# Reading an antibody interface, substitution by substitution

A lysine, flanked by a proline and a tyrosine, places a positive charge on a loop in an otherwise largely helical site. The target is a transcriptional regulator from Eubacteriales, and the binder is an antibody Fv. All structures and binding outcomes here are computed, not measured.

Target sequence: MEYDILMFLHNNPKYNTAAEIVKIRKSTKSHVSTSLRMLEEKGLIEKRQSEDNKKYIAIILLDKAKTIVNEGTAVQKQFARDILDGLSDEEMDKCKAVFEKIYENAEKRLKQFK

Starting design: VH: QVQLQESGPGLVKPSETLSLTCTVSGGSISNSGYYWGWIRQPPGKGLEWIGSINYLRIPDYNPSLKSRVTISVDTSKNQFSLKMNSMTAADTAVYYCARAEPEGPGFFPLFLIFWLDYWGQGTLVTVSS VL: QSALTQPPSVSGAPGQRVAISCTGSSANGGFGFRIHWYQQLPRTAPKLLIYGSNNRPSGVPDRFSGSQSGTSASLVITGLQPEDEADYFCQSWEYFESAVVFGTGTKVTVL

Structure prediction before any mutation:
């Protein structure tokens, strides 16, 4: 859970609240709250209150998270390469077209959170 | 409105290091929603991305330039910088700084995309002996 | 590593329609492959013209539009005006190398 939260925050710079993590990751409030506490204790994140909206608490990655994020990104890229291995250029084009439709549906879902 | 301005020397000798700074005004370089990049354009030629960096100081570099490029951030001055070692005549170009905006739901990192919404005016760097 | 391929030049008379193609490699890039477009007027910095395939920033006339299918994209200028004479660059993001990739550039000439 902690690792998944770090990678979520890195990959989604526009979604940075506990509520957004709960909804988008489909995790429990309890698991997210516990993981955020542990990450904060490890100095990997901080909570930052908005000056304009005091109920808005942003979760910000700290410098100590840099190595973990870099290693996580490399693992994600290698996994993507492995699952796409052996596809022809034509097969890749068709796959991208299908995922573009999936992407549009996911984007519409995310707009419902704000 | 966000504005970007390049500064640095216009002339660099071969084998020396180019050092450029981009000053950001009308916005904060510490904003986690953006990346900060360098692009160059040799006279009469196309655009080449050099690299970018985010608020965590995690850079991405053009693989063909990576061995001699360093991008850094100075949040206290609201600036980011480019250093490029071992300059040659082929590095003569107009150098631009720019802000990059990422897009995508992030559940699918394969879909994360970037575009460059604000550009500096550019500074010509000539490499000549 | 690789640039997106554009025709070196296109031309049209005022009021005409011109189209600029942008073709990439399907082996590079993510599944949300999206093309952005920049206009570079003579002796000026590039300016964002179209992002996310067909979105116009504020101040860009609606005669500029984009479309995309697979690894190919097109910028269309309808009602061509003399001030549209410029260089046009497409741009994408390559996920696996974490790299911004520009097109080779297209000069639009207004006859």
């Amino acid at each position: 859970m902690e690792y998944d939260i770090l990678m979520f925050l890195h990959n989604n710079p526009k979604y940075n609240t506990a509520a957004e993590i709960v909804k988008i990751r489909k995790s429990t409030k309890s698991h997210v709250s516990t993981s955020l506490r542990m990450l904060e204790e490890k100095g990997l994140i901080e909570k930052r209150q908005s000056e304009d909206n005091k109920k808005y608490i942003a979760i910000i990655l700290l410098d100590k998270a840099k190595t973990i994020v870099n290693e996580g990104t490399a693992v994600q890229k290698q996994f993507a390469r492995d699952i796409l291995d052996g596809l022809s250029d034509e097969e890749m084009d068709k796959c991208k077209a299908v995922f573009e439709k999936i992407y549009e549906n996911a984007e519409k879902r995310l707009k419902q959170f704000k | 409105q966000v504005q970007l301005q390049e500064s640095g020397p216009g002339l660099v000798k071969p084998s020396e290091t180019l050092s450029l700074t981009c000053t950001v005004s009308g916005g904060s370089i510490s904003n986690s929603g953006y990346y900060w990049g360098w692009i160059r354009q040799p006279p009469g030629k196309g655009l080449e991305w050099i690299g970018s960096i985010n608020y965590l100081r995690i850079p991405d570099y053009n693989p063909s330039l990576k061995s001699r490029v360093t991008i850094s951030v100075d949040t206290s001055k609201n600036q980011f910088s480019l250093k490029m070692n071992s300059m040659t005549a082929a590095d003569t170009a107009v150098y631009y700084c720019a802000r990059a905006e990422p897009e995508g739901p992030g559940f699918f990192p394969l879909f994360l995309i970037f575009w460059l919404d604000y550009w500096g005016q550019g500074t010509l760097v000539t490499v000549s002996s | 590593q690789s640039a997106l391929t554009q025709p070196p030049s296109v031309s049209g008379a005022p009021g005409q329609r011109v189209a600029i193609s942008c073709t990439g490699s399907s082996a590079n890039g993510g599944f949300g492959f999206r093309i952005h477009w920049y206009q570079q007027l003579p002796r000026t910095a590039p300016k964002l013209l179209i992002y996310g395939s067909n979105n116009r920033p504020s101040g860009v006339p609606d005669r500029f539009s984009g479309s995309q299918s697979g690894t190919s994209a097109s910028l269309v200028i309808t009602g061509l005006q003399p001030e549209d004479e410029a260089d046009y660059f497409c741009q994408s993001w390559e996920y696996f190398e974490s790299a911004v990739v520009f097109g080779t550039g297209t000069k639009v000439t207004v006859l």

Numbering runs sequentially along each chain. Binder residues are marked heavy or light; all others, including that lysine, Lys14, are the target's. Each round starts from the best design so far and is compared with it.

## Heavy glutamate 103 to isoleucine

Would this substitution be expected to raise or lower binding? Neither; predicted binding stays about the same, and glutamate is kept. In CDR-H3, heavy Glu103 lies near the like-charged Glu107. Isoleucine removes that pairing but only grazes Lys14 and the target's Tyr103. The pose also shifts, costing CDR-H2 its contacts with Leu61 and Leu62, which may cancel any gain.

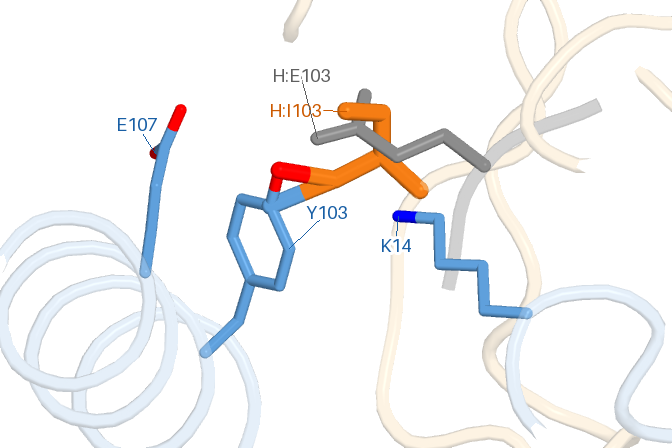
Heavy glutamate 103 (gray) to isoleucine (orange), with target Lys14, Tyr103 and Glu107 (blue). Dashes in these pictures mark polar contacts in a single prediction; only those that persist from model to model count as bonds in the text.

## Light phenylalanine 96 to lysine

Does lysine here reduce affinity? Yes, predicted affinity falls sharply, so phenylalanine stays. The CDR-L3 ring rests against helical Ala80, Arg81 and Leu84. The variant yields no reliable pose, but a positive charge plausibly fits poorly on a partly nonpolar patch beside an arginine.

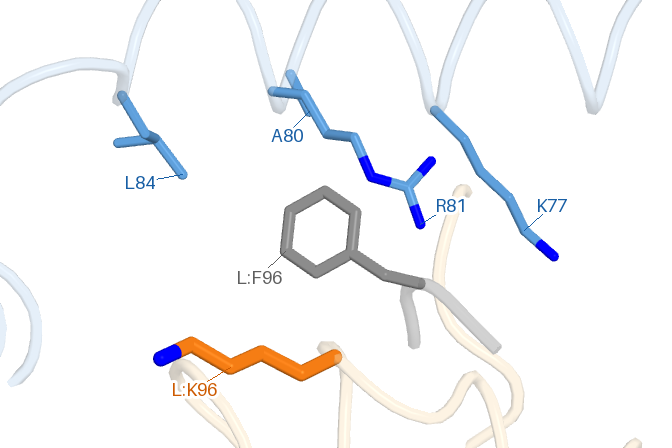
Light phenylalanine 96 to lysine, overlaid on the earlier pose, with target Lys77, Ala80, Arg81 and Leu84.

## Light tyrosine 95 to histidine

Does this variant weaken or strengthen the association? It weakens it greatly in the prediction and is dropped. Light Tyr95 lies against Lys77, and histidine's smaller ring may cover that long side chain less well. The variant cannot be placed with confidence, so its contacts are unknown.

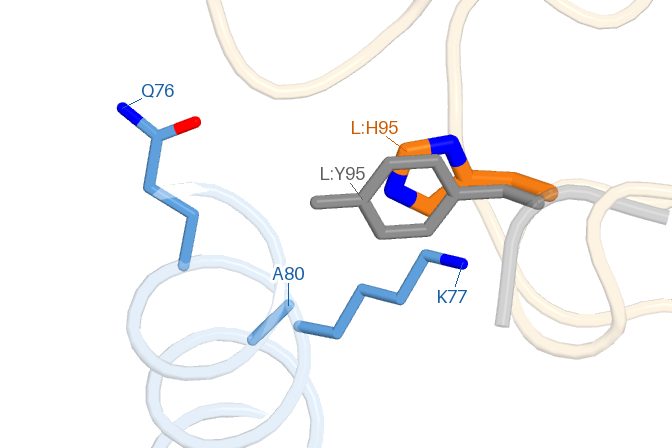
Light tyrosine 95 to histidine, with target Gln76, Lys77 and Ala80.

## Heavy arginine 57 to glycine

Does glycine improve complementarity at the interface? Yes, predicted binding improves, and the substitution is carried forward. In CDR-H2, heavy Arg57 forms a salt bridge with Asp63 and a backbone hydrogen bond to Lys66. Glycine gives up both and merely brushes Lys66, but heavy Leu56 now packs against that lysine. A more flexible backbone may let the neighbor settle in.

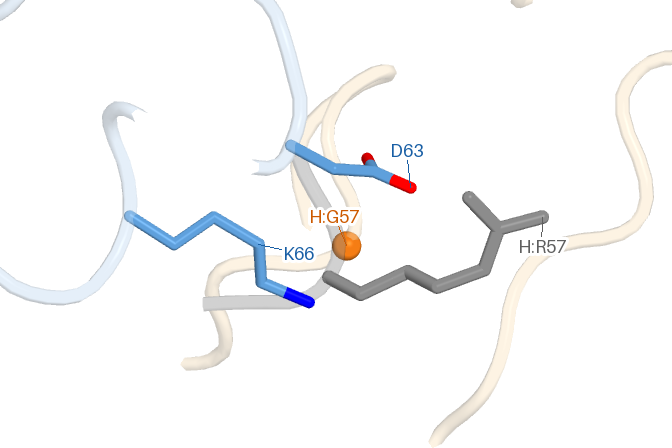
Heavy arginine 57 to glycine, with target Asp63 and Lys66.

## Heavy aspartate 60 to asparagine and heavy glutamate 101 to aspartate

Would this pair be expected to raise or lower binding? Raise it, most likely, and both are kept. Heavy position 60 makes no lasting target contact in either form. Heavy Asp101 preserves the salt bridge to Lys14 without glutamate's packing, while light Phe31 trades packing contacts for a backbone hydrogen bond to Lys96. Neither substitution can be credited alone.

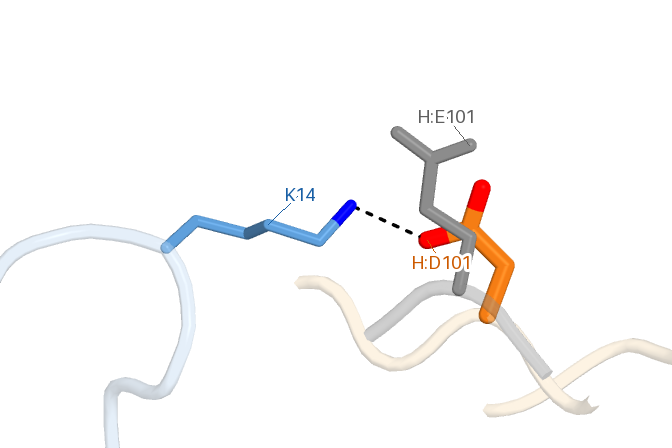
Heavy glutamate 101 to aspartate, with target Lys14.

## Heavy glycine 57 to glutamate and heavy proline 105 to phenylalanine

Do these substitutions reduce affinity? No, predicted affinity seems steady, and neither is adopted. Glutamate, like glycine, hardly reaches Lys66. Phenylalanine keeps proline's contacts with Tyr103 and Ala106, adding Glu107, Leu110 and a backbone hydrogen bond to Asn12. However, light Arg34 loses its salt bridge to Glu107, so gains and losses may balance.

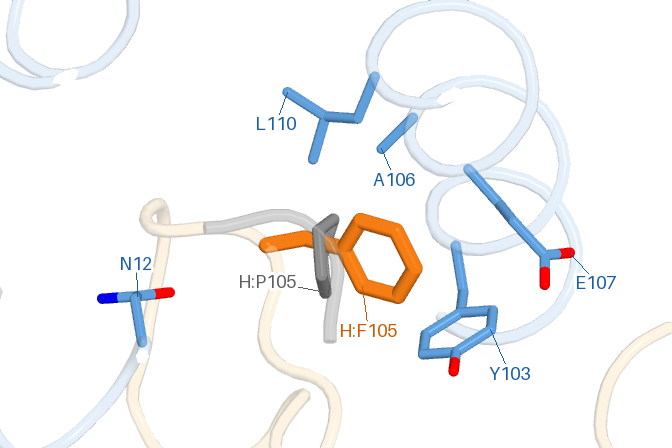
Heavy proline 105 to phenylalanine, with target Asn12, Tyr103, Ala106, Glu107 and Leu110.

## Heavy glutamate 103 to histidine

Does histidine weaken or strengthen the association? It strengthens the modelled association and is retained. The negative charge near Glu107 disappears, histidine lightly touches Lys14 and Tyr103, and heavy Gly33 gains a backbone hydrogen bond to Lys14. Isoleucine removes the same charge without benefit, so histidine's advantage may lie in relieving repulsion while leaving CDR-H2 in place.

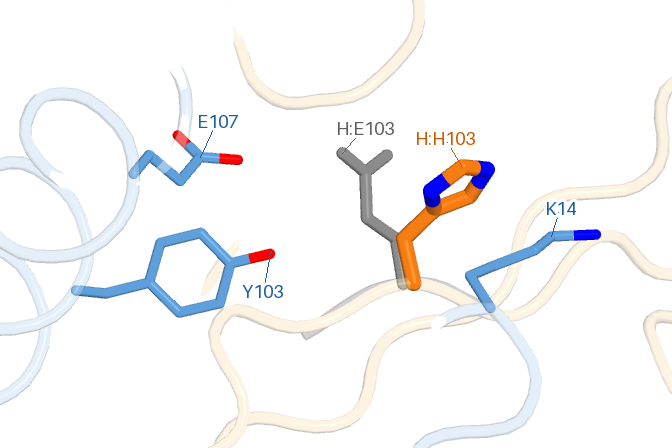
Heavy glutamate 103 to histidine, with target Lys14, Tyr103 and Glu107.

## Heavy glycine 57 to leucine

Does leucine improve the fit? No, predicted binding is far worse, and glycine stays. Where glycine skims Lys66, leucine presses on Pro13 and Leu61. Heavy Leu56 moves from Leu61 to Asn16 and Ile60, and the hydrogen bonds from heavy Tyr55 and heavy Gly33 vanish. The new packing seems to come at the price of displacing the loop.

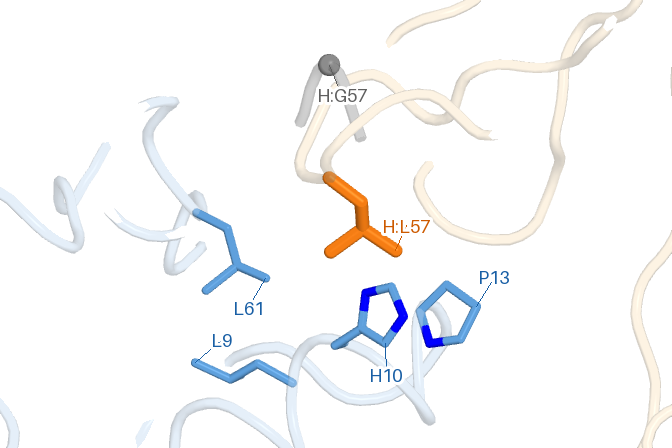
Heavy glycine 57 to leucine, with the earlier binder overlaid on the new pose beside target Leu9, His10, Pro13 and Leu61.

## Heavy tyrosine 35 to glycine

Would glycine here be expected to raise or lower binding? Lower it, most likely by a lot, so tyrosine is kept. This CDR-H1 ring scarcely meets His10, and glycine has no stable contact. Yet heavy Pro109 loses Asn11, heavy Phe111 loses Ile102 and light Ser26 loses Asp93, suggesting that the ring supports other binding loops.

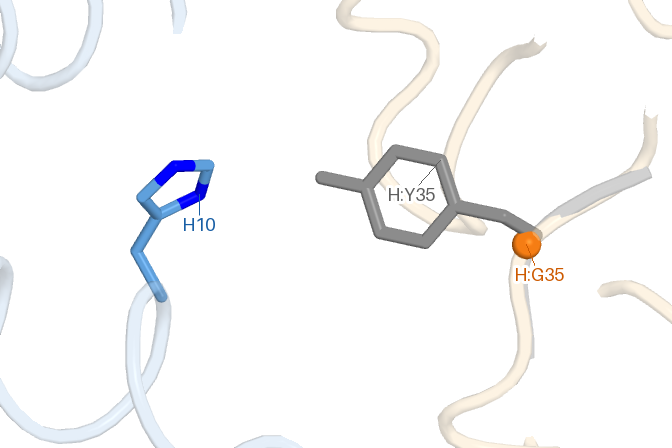
Heavy tyrosine 35 to glycine, with target His10.

## Heavy tyrosine 55 to glutamate

Does this substitution reduce affinity? Yes, computed affinity drops steeply, and the variant is discarded. Heavy Tyr55 holds a target strand by packing against Ile60 and hydrogen bonding to the Leu61 backbone. Glutamate does neither, probably because a carboxylate cannot replace a broad ring against a nonpolar side chain.

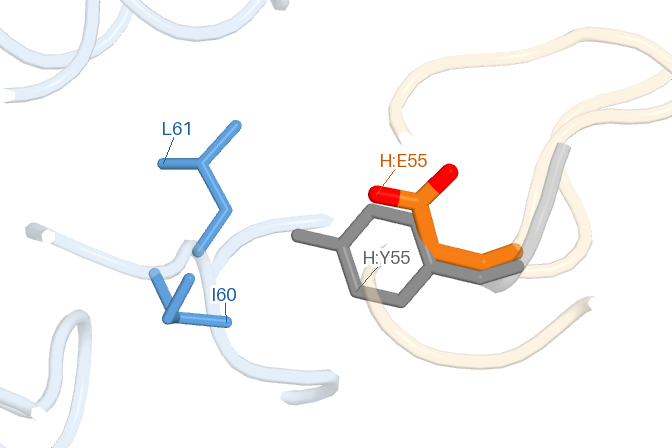
Heavy tyrosine 55 to glutamate, with target Ile60 and Leu61.

## Heavy phenylalanine 107 to leucine

Does this variant weaken or strengthen the association? It is predicted to strengthen it and becomes the best design so far. Phenylalanine only grazes Ile24 by this round, and leucine has no persistent target contact. Heavy Pro105 gains packing against Glu107, while heavy Gly106 loses its bond to Asn12. CDR-H3 may sit more comfortably, but the contacts do not clearly explain the gain.

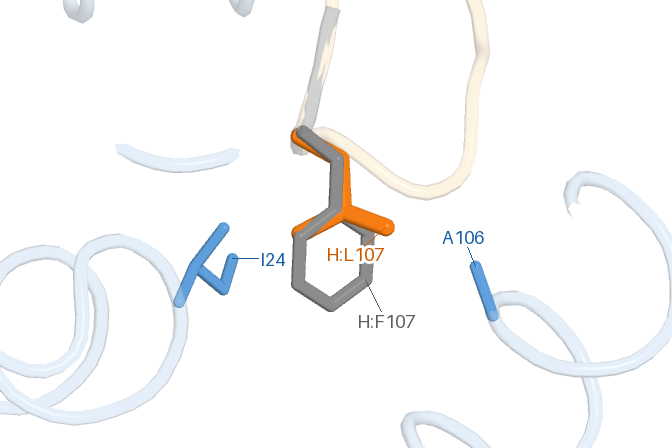
Heavy phenylalanine 107 to leucine, with target Ile24 and Ala106.

## Light glycine 29 to lysine

Does lysine improve complementarity? No, predicted binding is essentially unchanged, and glycine remains. Either residue at this CDR-L1 position makes only glancing contact with Lys96. The added charge finds no partner, and light Ser26 loses its hydrogen bond to Asp93 at little apparent cost.

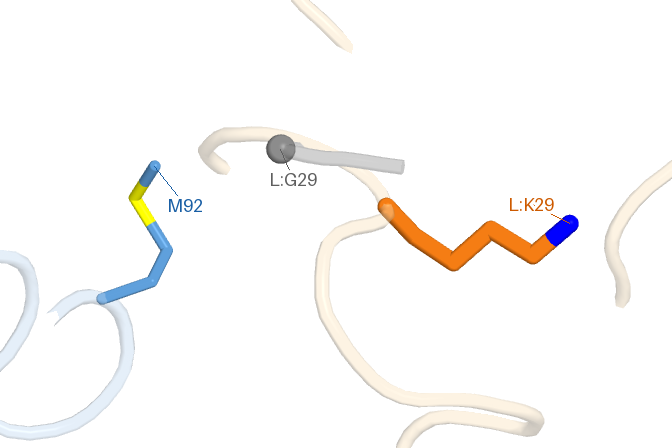
Light glycine 29 to lysine, with target Met92.

## Heavy leucine 107 to methionine and heavy isoleucine 113 to leucine

Would these substitutions be expected to raise or lower binding? Lower it, most likely; neither is kept. Methionine reaches Arg25, which leucine does not, while heavy position 113 still just brushes Tyr103. Elsewhere in CDR-H3, heavy His103 leaves Lys14, heavy Pro105 leaves Ala106 and heavy Gly104 loses its backbone hydrogen bond to Tyr15. Either substitution could be responsible.

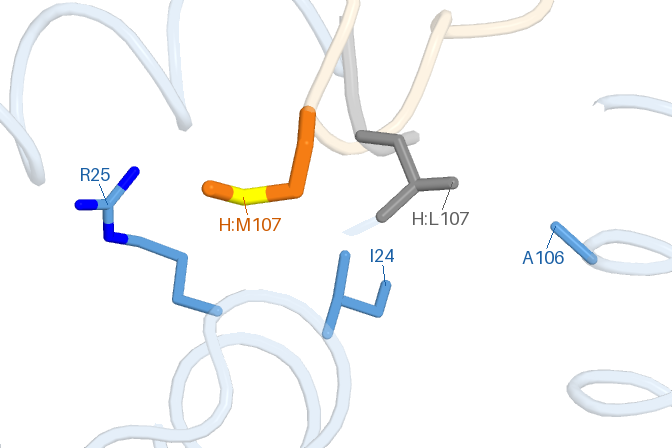
Heavy leucine 107 to methionine, with target Ile24, Arg25 and Ala106.

## Heavy glycine 106 to histidine

Does histidine here reduce affinity? Yes, modelled affinity seems to decrease, so glycine stays. Glycine sits lightly against Asn12, Tyr15 and Ile24. Histidine packs against Tyr15 and bonds to Asn12 through its backbone, but heavy Gly104 loses Tyr15, and heavy Pro105 loses Ala106 and Glu107. The added bulk probably reshapes this part of the loop.

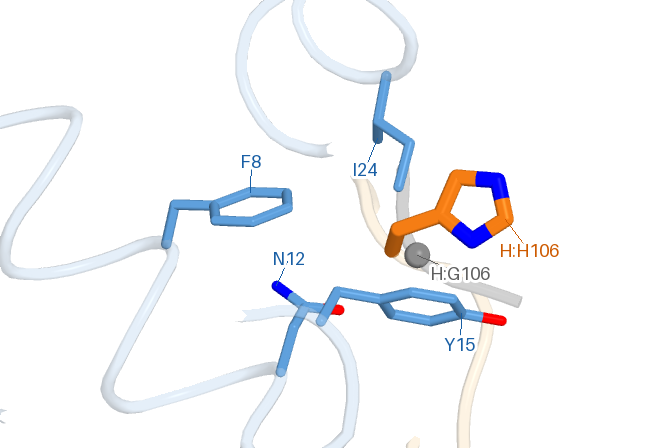
Heavy glycine 106 to histidine, with target Phe8, Asn12, Tyr15 and Ile24.

## Heavy proline 102 to alanine

Does alanine weaken or strengthen the association? It weakens the predicted association severely and is set aside. Heavy Pro102 nestles against Pro13, whereas alanine hardly meets Pro13 or Lys14. Heavy His103 shifts from Lys14 to Tyr15, and heavy Gly104 again loses its bond. Proline likely supplies both a nonpolar surface and a rigid backbone that positions its neighbors.

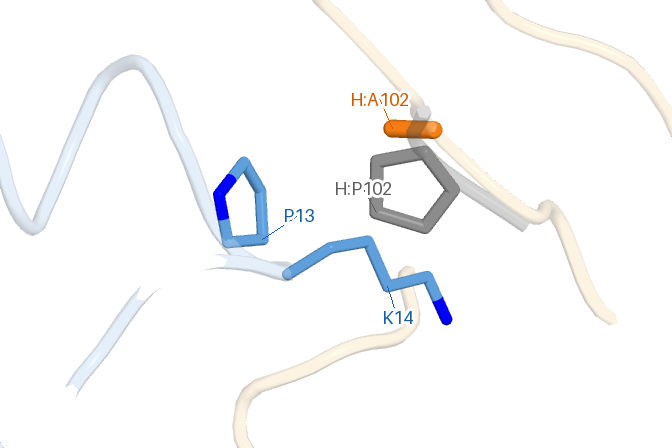
Heavy proline 102 to alanine, with target Pro13 and Lys14.

## Light tyrosine 95 to isoleucine and light phenylalanine 96 to tryptophan

Does this pair improve complementarity? No, predicted binding worsens greatly, and both are dropped. Isoleucine retains little of tyrosine's contact with Lys77. Tryptophan still covers Ala80, Arg81 and Leu84 but lacks phenylalanine's backbone hydrogen bonds to Lys77 and Arg81. Exact shape may matter here, though the two effects cannot be separated.

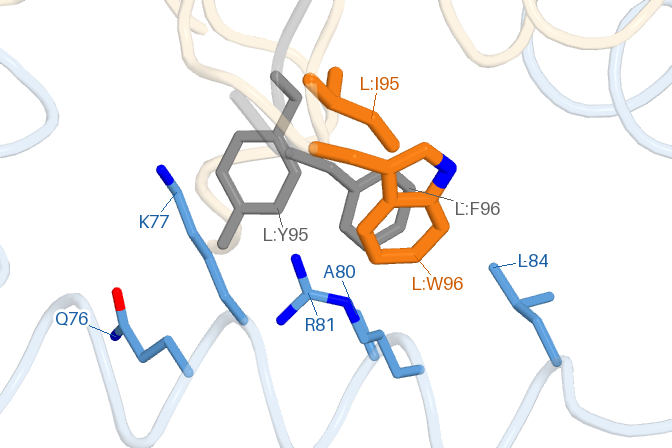
Light tyrosine 95 to isoleucine and light phenylalanine 96 to tryptophan, with target Gln76, Lys77, Ala80, Arg81 and Leu84.

## The resulting design

The best design overall is predicted to bind far better than the start. Its substitutions are all in the heavy chain: arginine 57 to glycine, aspartate 60 to asparagine, glutamate 101 to aspartate, glutamate 103 to histidine and phenylalanine 107 to leucine.

Final design: VH: QVQLQESGPGLVKPSETLSLTCTVSGGSISNSGYYWGWIRQPPGKGLEWIGSINYLGIPNYNPSLKSRVTISVDTSKNQFSLKMNSMTAADTAVYYCARADPHGPGLFPLFLIFWLDYWGQGTLVTVSS VL: QSALTQPPSVSGAPGQRVAISCTGSSANGGFGFRIHWYQQLPRTAPKLLIYGSNNRPSGVPDRFSGSQSGTSASLVITGLQPEDEADYFCQSWEYFESAVVFGTGTKVTVL

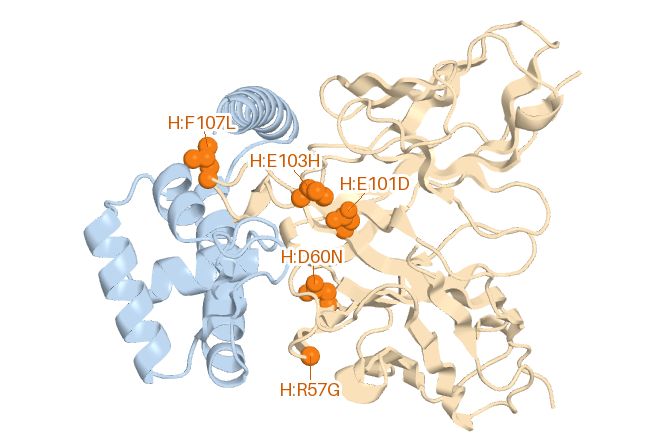
The final complex, with the target pale blue, the binder pale orange and side chains that differ from the start as orange spheres.

At the target's Lys14 loop, the predictions favor an acidic side chain at heavy 101, proline at heavy 102 and histidine at heavy 103, with the heavy Gly104 backbone bonded to Tyr15. On the strand and the Lys77 helix, they favor the original aromatics: heavy Tyr55 against Ile60, light Tyr95 against Lys77, and light Phe96 across Ala80, Arg81 and Leu84. Heavy Phe111 and light Phe33 also cover Phe99 and Tyr103, and light Arg34 pairs with Glu100 and Glu107, though no round tests those binder positions.

Where direct contact is slight, the predictions favor tyrosine at heavy 35, glycine at heavy 57 and 106, and leucine at heavy 107. They disfavor replacing the contacting aromatics with charges, removing likely loop supports, and adding bulk that gains contacts for one residue while dislodging its neighbors.